The target was a bacterial ester cyclase, possibly a single domain of a larger protein. Its site combined loops, helices and strands, with hydrophobic side chains lying among polar and charged ones. The binder was a helical minibinder of 79 residues. All structures and effects on binding described here were computed, and none has been tested experimentally.

Target sequence: MTRHVTILLCALGWLSGCATMSPVERAAAEEARNKQRVQQLTEELYNLRKLDRIPEFIAEDFVDRSQGAPLNAVGPAFIRQQAEASFQRFPELKFDVLHLVADGDLVLVHWKATGPDPQHVDDAGEPRPLLLQGHSLYRLRDGKVVESWDITDRLSPLLQRGYKVVPPTL

Starting binder sequence: SFQEMQEEVERMIEKVKKNPNSKNKKELEEKLEEFMEQGQKFYAKTNLPYPDPDDEEARKLLEKAREIFEEIEELIEED

The two are predicted to dock like this:
């Protein structure tokens, strides 16, 4: 009787444990959800260009922490402004998530962006393809991005066009 | 550079907060807001996936930001 009661209580604890996951299990589940949110953000906002959905992914107190970001790089309105400028310059840019890593409330996405560059045409007048790669580090809270650090390799495309990097004059 | 101006503007904001009786406080606040608006436009042009290093519009935005920055400096010196 005592051993059977102990086994039954362990089985009930199993069911309760599923409903009240351990701190480690909750952290892993949250990381998985955060990765899914960043995947959705990339597709919905930047590929499907559903900018009315920005408040679903970007917190009101969001701050762009990227190097060179302006002092007022805050909130969904800032993200809309930046996205609109990008879409005007590149009407057909497509983003692909190459790698996605989470650690706590942070998600790092390795992405590439491909599409025609309407300002850089070949001899026949056709837009040349653009290939960019970069990383975006997001901090999330309650499924929304509150901070970002973005780095894009803009130099490689310029070098491929024949631009040069020269040292400063002393 | 725009980043250098922005760093100095952060210091200027602190000066404005520490001088509540500034004669130019309202005008300073308006010019600081104008500077920040130019900063957003400049960032939108230069943070594009593939910026044009010869972008004339980006250069004009930077020049406008510099003019506003100099106006802010003058207003602070007048206090």
């Amino acid at each position: 009787m005592t051993r059977h009661v102990t086994i039954l209580l362990c089985a009930l604890g199993w069911l309760s444990g599923c409903a009240t996951m351990s701190p480690v299990e909750r952290a892993a589940a949250e990381e998985a959800r955060n990765k899914q949110r960043v995947q959705q953000l990339t597709e919905e906002l930047y590929n499907l260009r559903k900018l009315d959905r920005i408040p679903e992914f970007i917190a009101e107190d969001f701050v762009d922490r990227s190097q060179g970001a302006p002092l007022n790089a805050v909130g969904p309105a800032f993200i809309r402004q930046q996205a609109e400028a990008s879409f005007q310059r590149f009407p057909e840019l497509k983003f692909d998530v190459l790698h996605l890593v989470a650690d706590g409330d942070l998600v790092l996405v390795h992405w590439k962006a491909t599409g025609p560059d309407p300002q850089h045409v070949d001899d026949a007048g056709e837009p040349r393809p653009l290939l960019l790669q970069g990383h975006s580090l997001y901090r999330l809270r309650d499924g929304k991005v509150v901070e970002s650090w973005d780095i894009t390799d803009r130099l490689s495309p310029l070098l491929q066009r024949g631009y040069k990097v020269v040292p400063p004059t002393l | 550079s725009f980043q250098e101006m922005q760093e100095e503007v952060e210091r200027m904001i602190e000066k404005v907060k520490k001088n509540p009786n500034s004669k130019n406080k309202k005008e300073l606040e308006e010019k600081l807001e104008e500077f920040m608006e130019q900063g957003q436009k400049f960032y939108a042009k230069t943070n594009l996936p593939y910026p044009d290093p010869d972008d004339e519009e980006a250069r004009k935005l930077l020049e406008k930001a510099r003019e506003i920055f100099e106006e802010i400096e003058e207003l602070i010196e007048e206090d």

On the target, the site included a loop running through Gly68, Ala69, Pro70, Leu71 and Asn72, a helical stretch from Phe78 to Arg89, and a region around Phe90, Leu130, Arg154, Pro157, Leu158 and Arg161. Each trial applied one or more binder mutations to the parent sequence, meaning the best design up to that point.

The first trial made the mutation Y50I, in the loop after the binder's second helix, and the predicted outcome for binding was an improvement. The starting design could not be placed on the target with confidence, so there were no reliable tyrosine contacts for comparison. Ile50 settled against the target's Phe90, Leu130, Pro157, Leu158 and Arg161. This largely nonpolar patch plausibly suited a compact hydrocarbon side chain with no hydroxyl to satisfy. Y50I was carried forward.

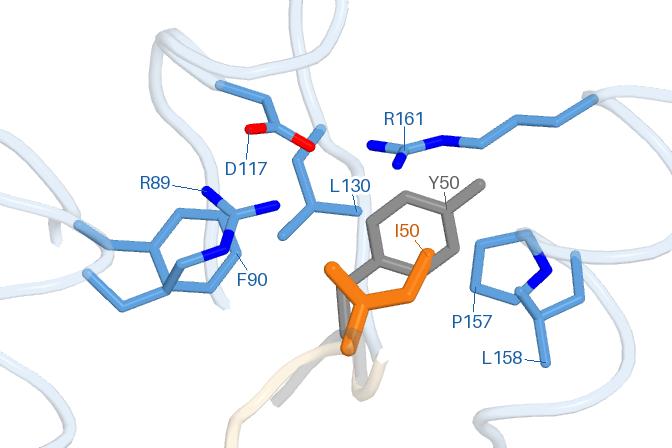
Y50I near the target's Phe90, Leu130, Pro157, Leu158 and Arg161, with the old side chain in gray, the new one in orange and target residues in blue. Here and below, any dashes link polar atoms that lie close in one sampled model; the text goes by what most predictions agree on, which may be fewer bonds.

With Q6N, in the binder's first helix, predicted affinity was about the same as that of the parent sequence. Gln6 had rested on the target's Pro70 and Leu71 and hydrogen-bonded to the backbone of Ala69 and Leu71. The shorter Asn6 kept the bond to Ala69 and the packing on Leu71, which was apparently enough in this setting. The mutation was not adopted.

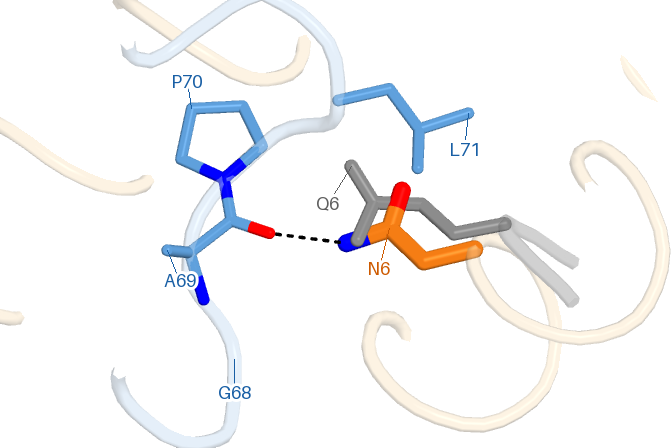
Q6N beside the target's Ala69, Pro70 and Leu71.

M36N, in the second helix, left modeled binding essentially as it was. Met36 had lain against the target's Leu71 and Asn72, with a hydrogen bond from its backbone to Asn72, whereas Asn36 only packed on Asn72. Elsewhere the binder's Val9 left Leu71 and its Tyr43 gained packing on the target's Asp64. Methionine's reach to Leu71 seemed dispensable, and the parent sequence stayed unchanged.

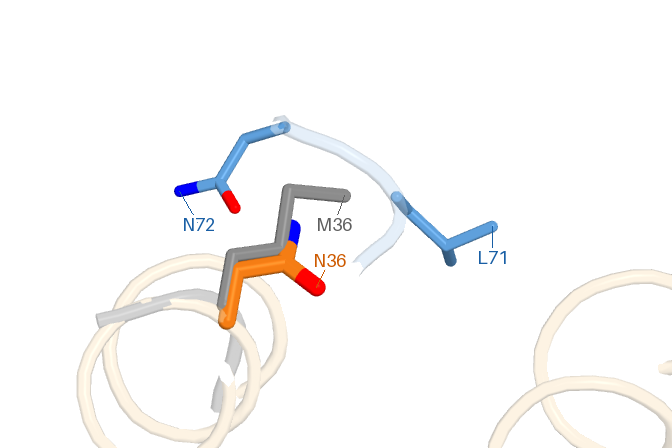
M36N beside the target's Leu71 and Asn72.

The next trial introduced Q40N, one turn further along that helix, and binding was predicted to improve. Like the glutamine, Asn40 packed on the target's Phe78 and hydrogen-bonded to the backbone of Asn72, though it no longer packed on Pro70 or Asn72. The backbones of binder residues Asn40 and Ala44 now formed hydrogen bonds to the target's Gln82, suggesting that the shorter amide let the helix sit more favorably.

There were losses too: the binder's Met36 and Tyr43 gave up their hydrogen bonds to the target's Asn72 and Asp64, respectively, and its Pro51 came off the target's Arg154. Q40N joined Y50I in the parent sequence.

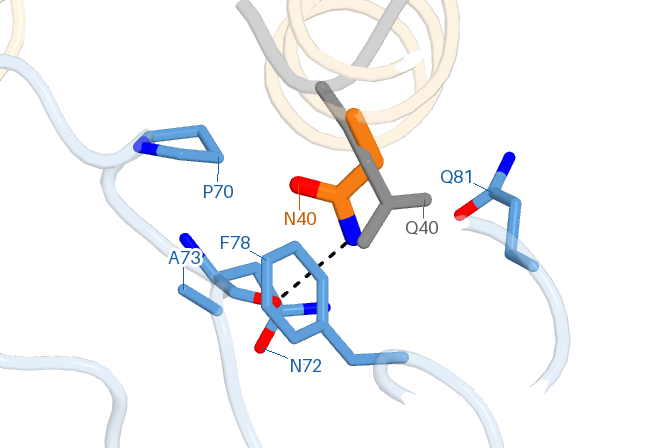
Q40N among the target's Pro70, Asn72 and Phe78.

For Q6I+N40H+P49M, expected affinity was far lower, and the binder no longer had a credible position on the target. The mutations removed Gln6 from the target's Pro70 and Leu71, and Asn40 from its Asn72, Phe78 and Gln82. They also replaced the binder's loop residue Pro49, which had packed on the target's Phe90, Leu93 and Leu132 while its backbone bonded to Arg154. Crowding by histidine or loss of proline's rigidity could have contributed, but no single mutation could be blamed. The set was discarded.

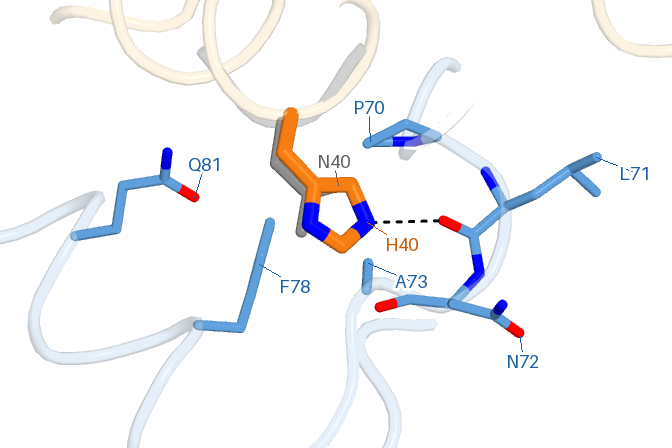
N40H near the target's Pro70, Asn72 and Phe78.

N19D+M36K+I50F made little difference to computed binding. Position 19, in a binder loop, had no lasting target contact with either side chain. Lys36 kept the target's Asn72 but lost Leu71. Phe50 retained Leu130, Pro157 and Arg161 on the target, exchanging Phe90 for His120 and Leu158.

The binder's Phe35 gained packing on Leu71, while its Asn40 and Asn47 lost backbone bonds to the target's Gln82 and Arg154, and its Leu48 left the target's Ala85. The patch around position 50 appeared able to hold an aromatic ring, although opposing effects may have canceled. None of these mutations was kept.

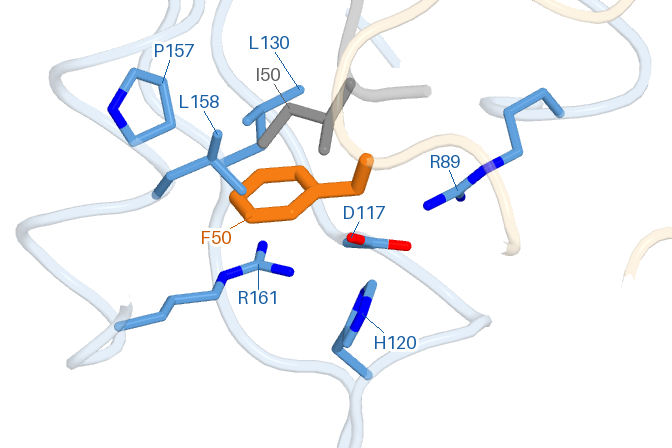
I50F among the target's His120, Leu130, Pro157, Leu158 and Arg161.

Q6N was then tried on the parent sequence carrying Q40N, and the predicted outcome was a decline. Asn6 again packed on the target's Leu71 and bonded to the Ala69 backbone, giving up glutamine's Pro70 contact and its bond to the Leu71 backbone. The binder's Phe2 and Gln3 picked up the target's Pro70 and Gln67, respectively, but Asn40 lost its bonds to Asn72 and Gln82, and Ala44 also let go of Gln82. The cost may therefore have arisen along the second helix, making the effect of Q6N dependent on its surroundings. It was set aside.

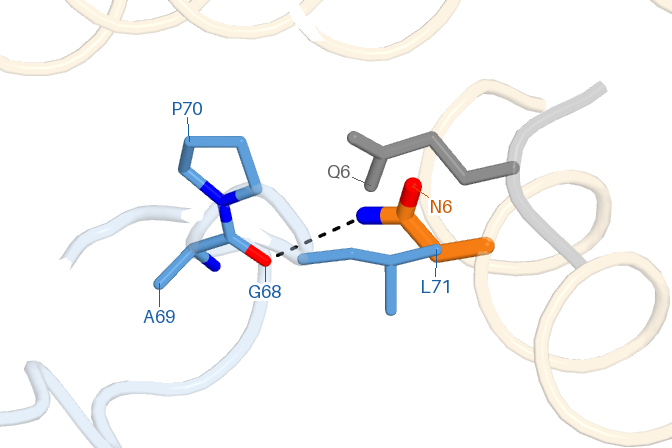
Q6N next to the target's Gly68, Ala69, Pro70 and Leu71.

The Q6L variant's predicted affinity roughly matched that of the parent sequence. Leu6 stayed on the target's Pro70 but left Leu71, and its side chain could not hydrogen-bond. The binder's Gln3 and Glu10 instead bonded to the target backbone at Gly68 and Leu71, perhaps compensating. Meanwhile Val9 and Met36 came off Leu71, and Asn40 lost its bond to Gln82. Glutamine was retained.

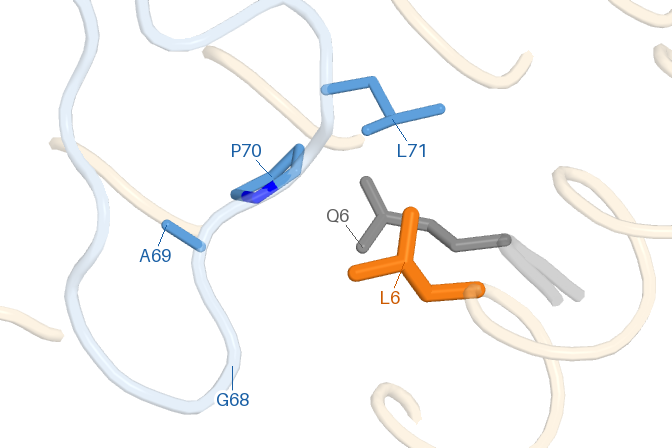
Q6L beside the target's Pro70 and Leu71.

N47E, at the end of the binder's second helix, greatly weakened modeled binding. Asn47 had hydrogen-bonded to the target's Arg154 through both backbone and side chain. Glu47 kept the backbone bond and formed a salt bridge with the same arginine, while the binder's Leu48 lost the target's Ala85. These contacts did not explain so large a drop. Possibly the longer, charged side chain cost more to strip of water than the ion pair repaid. The mutation was rejected.

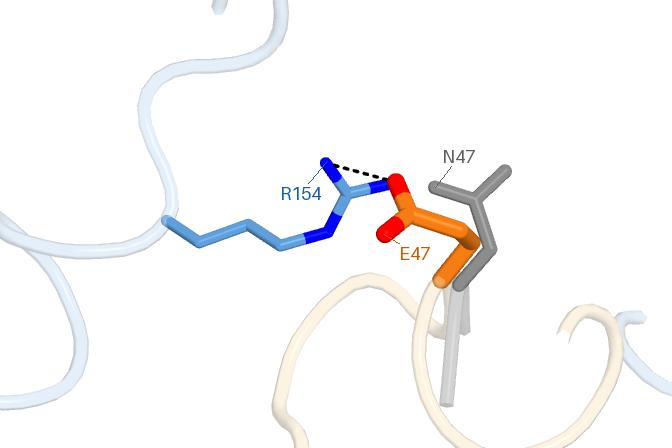
N47E facing the target's Arg154.

Another trial made K45L, also in the second helix, and the computed result was stronger binding. Lys45 had made no consistent target contact, and Leu45 only grazed the target's Arg89. However, the binder's Tyr43 regained its hydrogen bond to Asp64, and Pro51 again packed on Arg154. The benefit may have been indirect, through removal of a positive charge near an arginine or better seating of the helix. K45L entered the parent sequence.

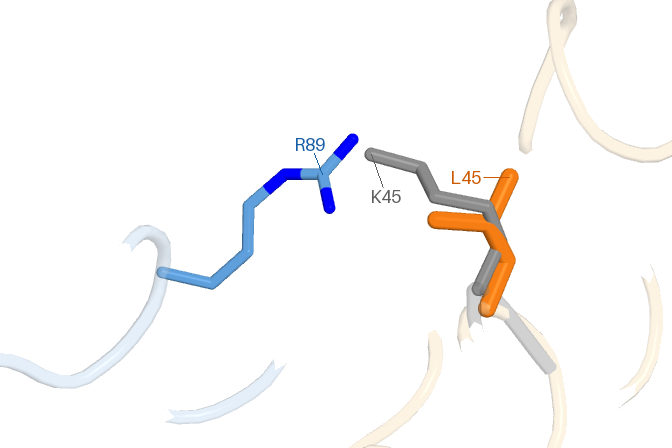
K45L near the target's Arg89.

With Y43V, in the same helix, expected affinity was lower. Tyr43 had spread across the target's Gly68, Ala69, Pro70 and Phe78 and hydrogen-bonded to Asp64, whereas Val43 reached only Pro70. The binder's Asn40 and Ala44 also lost their bonds to Gln82, and Asn47 its side-chain bond to Arg154. The broad ring probably filled space that valine could not and steadied the neighboring contacts. Tyrosine stayed.

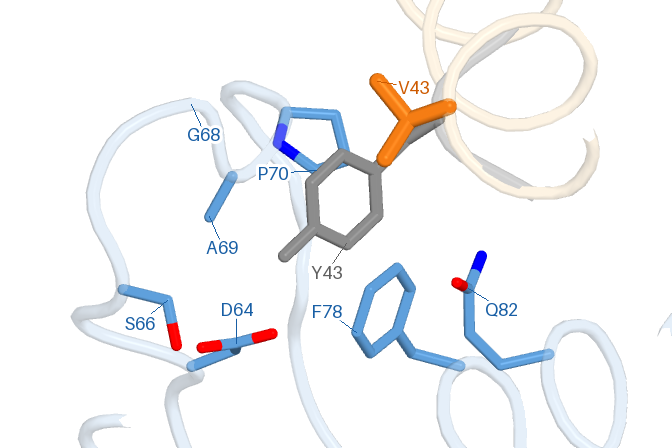
Y43V among the target's Asp64, Gly68, Ala69, Pro70 and Phe78.

Q3M, near the start of the first helix, left predicted binding about where it was. Gln3 had no persistent target contact in the parent sequence, and Met3 rested on the target's Gly68. Touching a glycine at the edge of the site presumably buried too little surface to matter. The mutation was not carried forward.

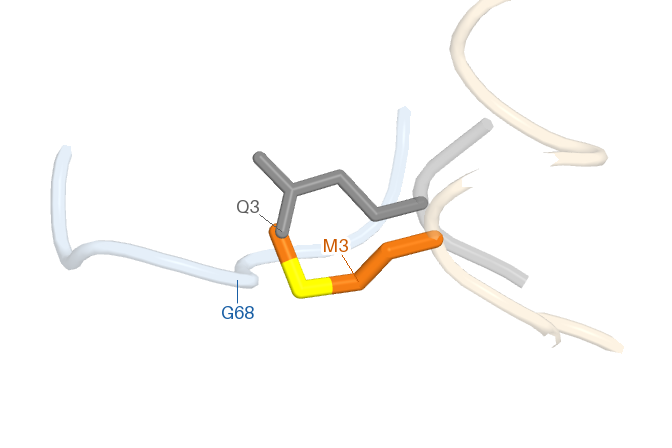
Q3M beside the target's Gly68.

The next mutation was L48Q, in the loop after the second helix, and binding was predicted to decline. Leu48 had packed on the target's Ala85 and Arg89. Gln48 kept the Arg89 contact and the backbone bond to Arg154, but replaced packing on Ala85 with a hydrogen bond to that residue's backbone. The alanine methyl and the hydrocarbon stem of the arginine likely preferred a nonpolar partner. Leucine was kept.

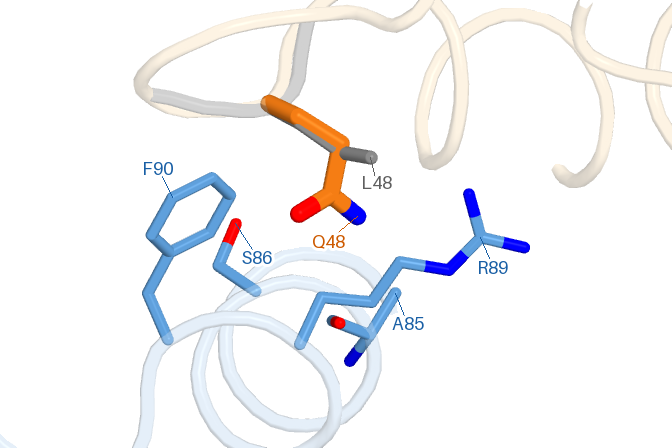
L48Q beside the target's Ala85 and Arg89.

For Q6N+F35Y+A65L, modeled affinity was higher than that of the parent sequence. Asn6 kept only its packing on the target's Leu71, while the binder's Phe2 took up Pro70. In the second helix, Tyr35 packed on Leu71, which Phe35 had merely brushed. Position 65, in the third helix, had no regular target contact before or after.

The backbone of the binder's Pro49 also gained a bond to Arg154, while Asn40 lost its bond to Gln82. Fuller coverage of Leu71 or a steadier binder fold might have helped. The credit could not be divided, and Q6N alone had never improved a prediction. All three mutations were carried forward.

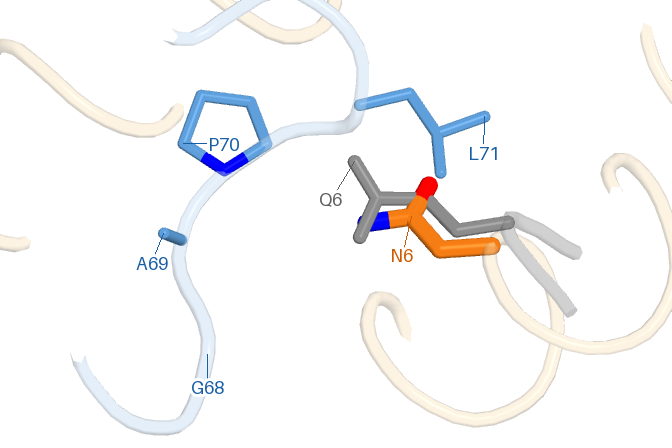
Q6N near the target's Pro70 and Leu71.

L48Q, applied to this new parent sequence, weakened predicted binding. As before, Gln48 traded leucine's packing on the target's Ala85 for a hydrogen bond to its backbone, while keeping the contacts with Arg89 and Arg154. The same result in a second background supported a preference for nonpolar packing here, and the mutation was dropped.

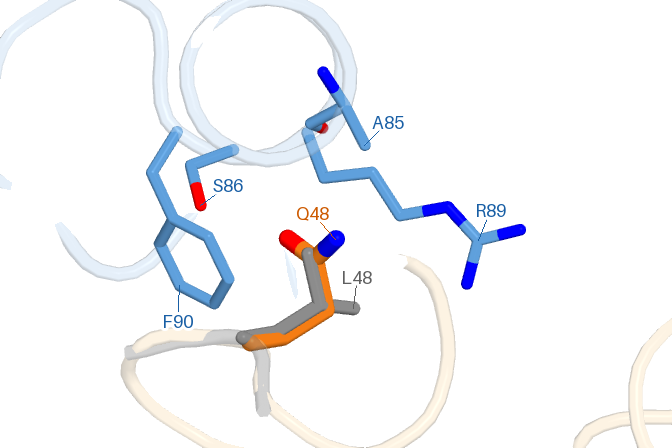
L48Q among the target's Ala85, Ser86, Arg89 and Phe90.

The best design overall was Q6N+F35Y+Q40N+K45L+Y50I+A65L. Its predicted binding was far better than that of the starting design, and its interface was modeled with confidence.

Final binder sequence: SFQEMNEEVERMIEKVKKNPNSKNKKELEEKLEEYMEQGNKFYALTNLPIPDPDDEEARKLLEKLREIFEEIEELIEED

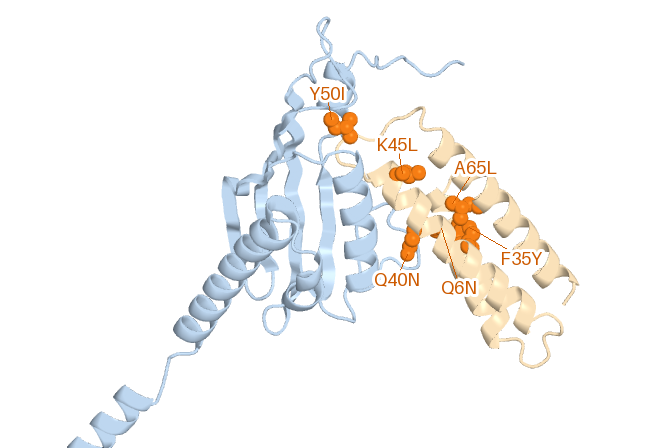
The final complex, with the target in pale blue, the binder in pale orange and side chains that differ from the start as orange spheres.

Taken together, the predictions favored a binder whose second helix and following loop carried the interface. In the loop, they favored nonpolar side chains: Leu48 against the target's Ala85 and Arg89, and Ile50 in the patch of Phe90, Leu130, Pro157, Leu158 and Arg161. Between them, the binder's Pro49 lay on the target's Ser86, Phe90 and Leu93, though it was never varied alone. The backbone of binder residues 47 to 49 bonded to the target's Arg154.

Along the helix, the predictions favored a short amide at position 40 to reach the target's Asn72 backbone, a large aromatic at 43 over Pro70 and Phe78, leucine over lysine at 45, and neutral asparagine at 47 facing Arg154. The target's Leu71 was covered jointly by the binder's Asn6, Val9, Glu10, Tyr35 and Met36. Binder positions 3 and 36 tolerated change, while the effect at position 6 depended on context.

The predictions disfavored shrinking Tyr43 to valine, placing glutamate at 47, making position 48 polar with glutamine, keeping tyrosine at 50, and combining Q6I+N40H+P49M. At positions 47 and 48, a new salt bridge or hydrogen bond came with weaker predicted binding, so the fit of the side chain appeared to matter more than an added polar contact.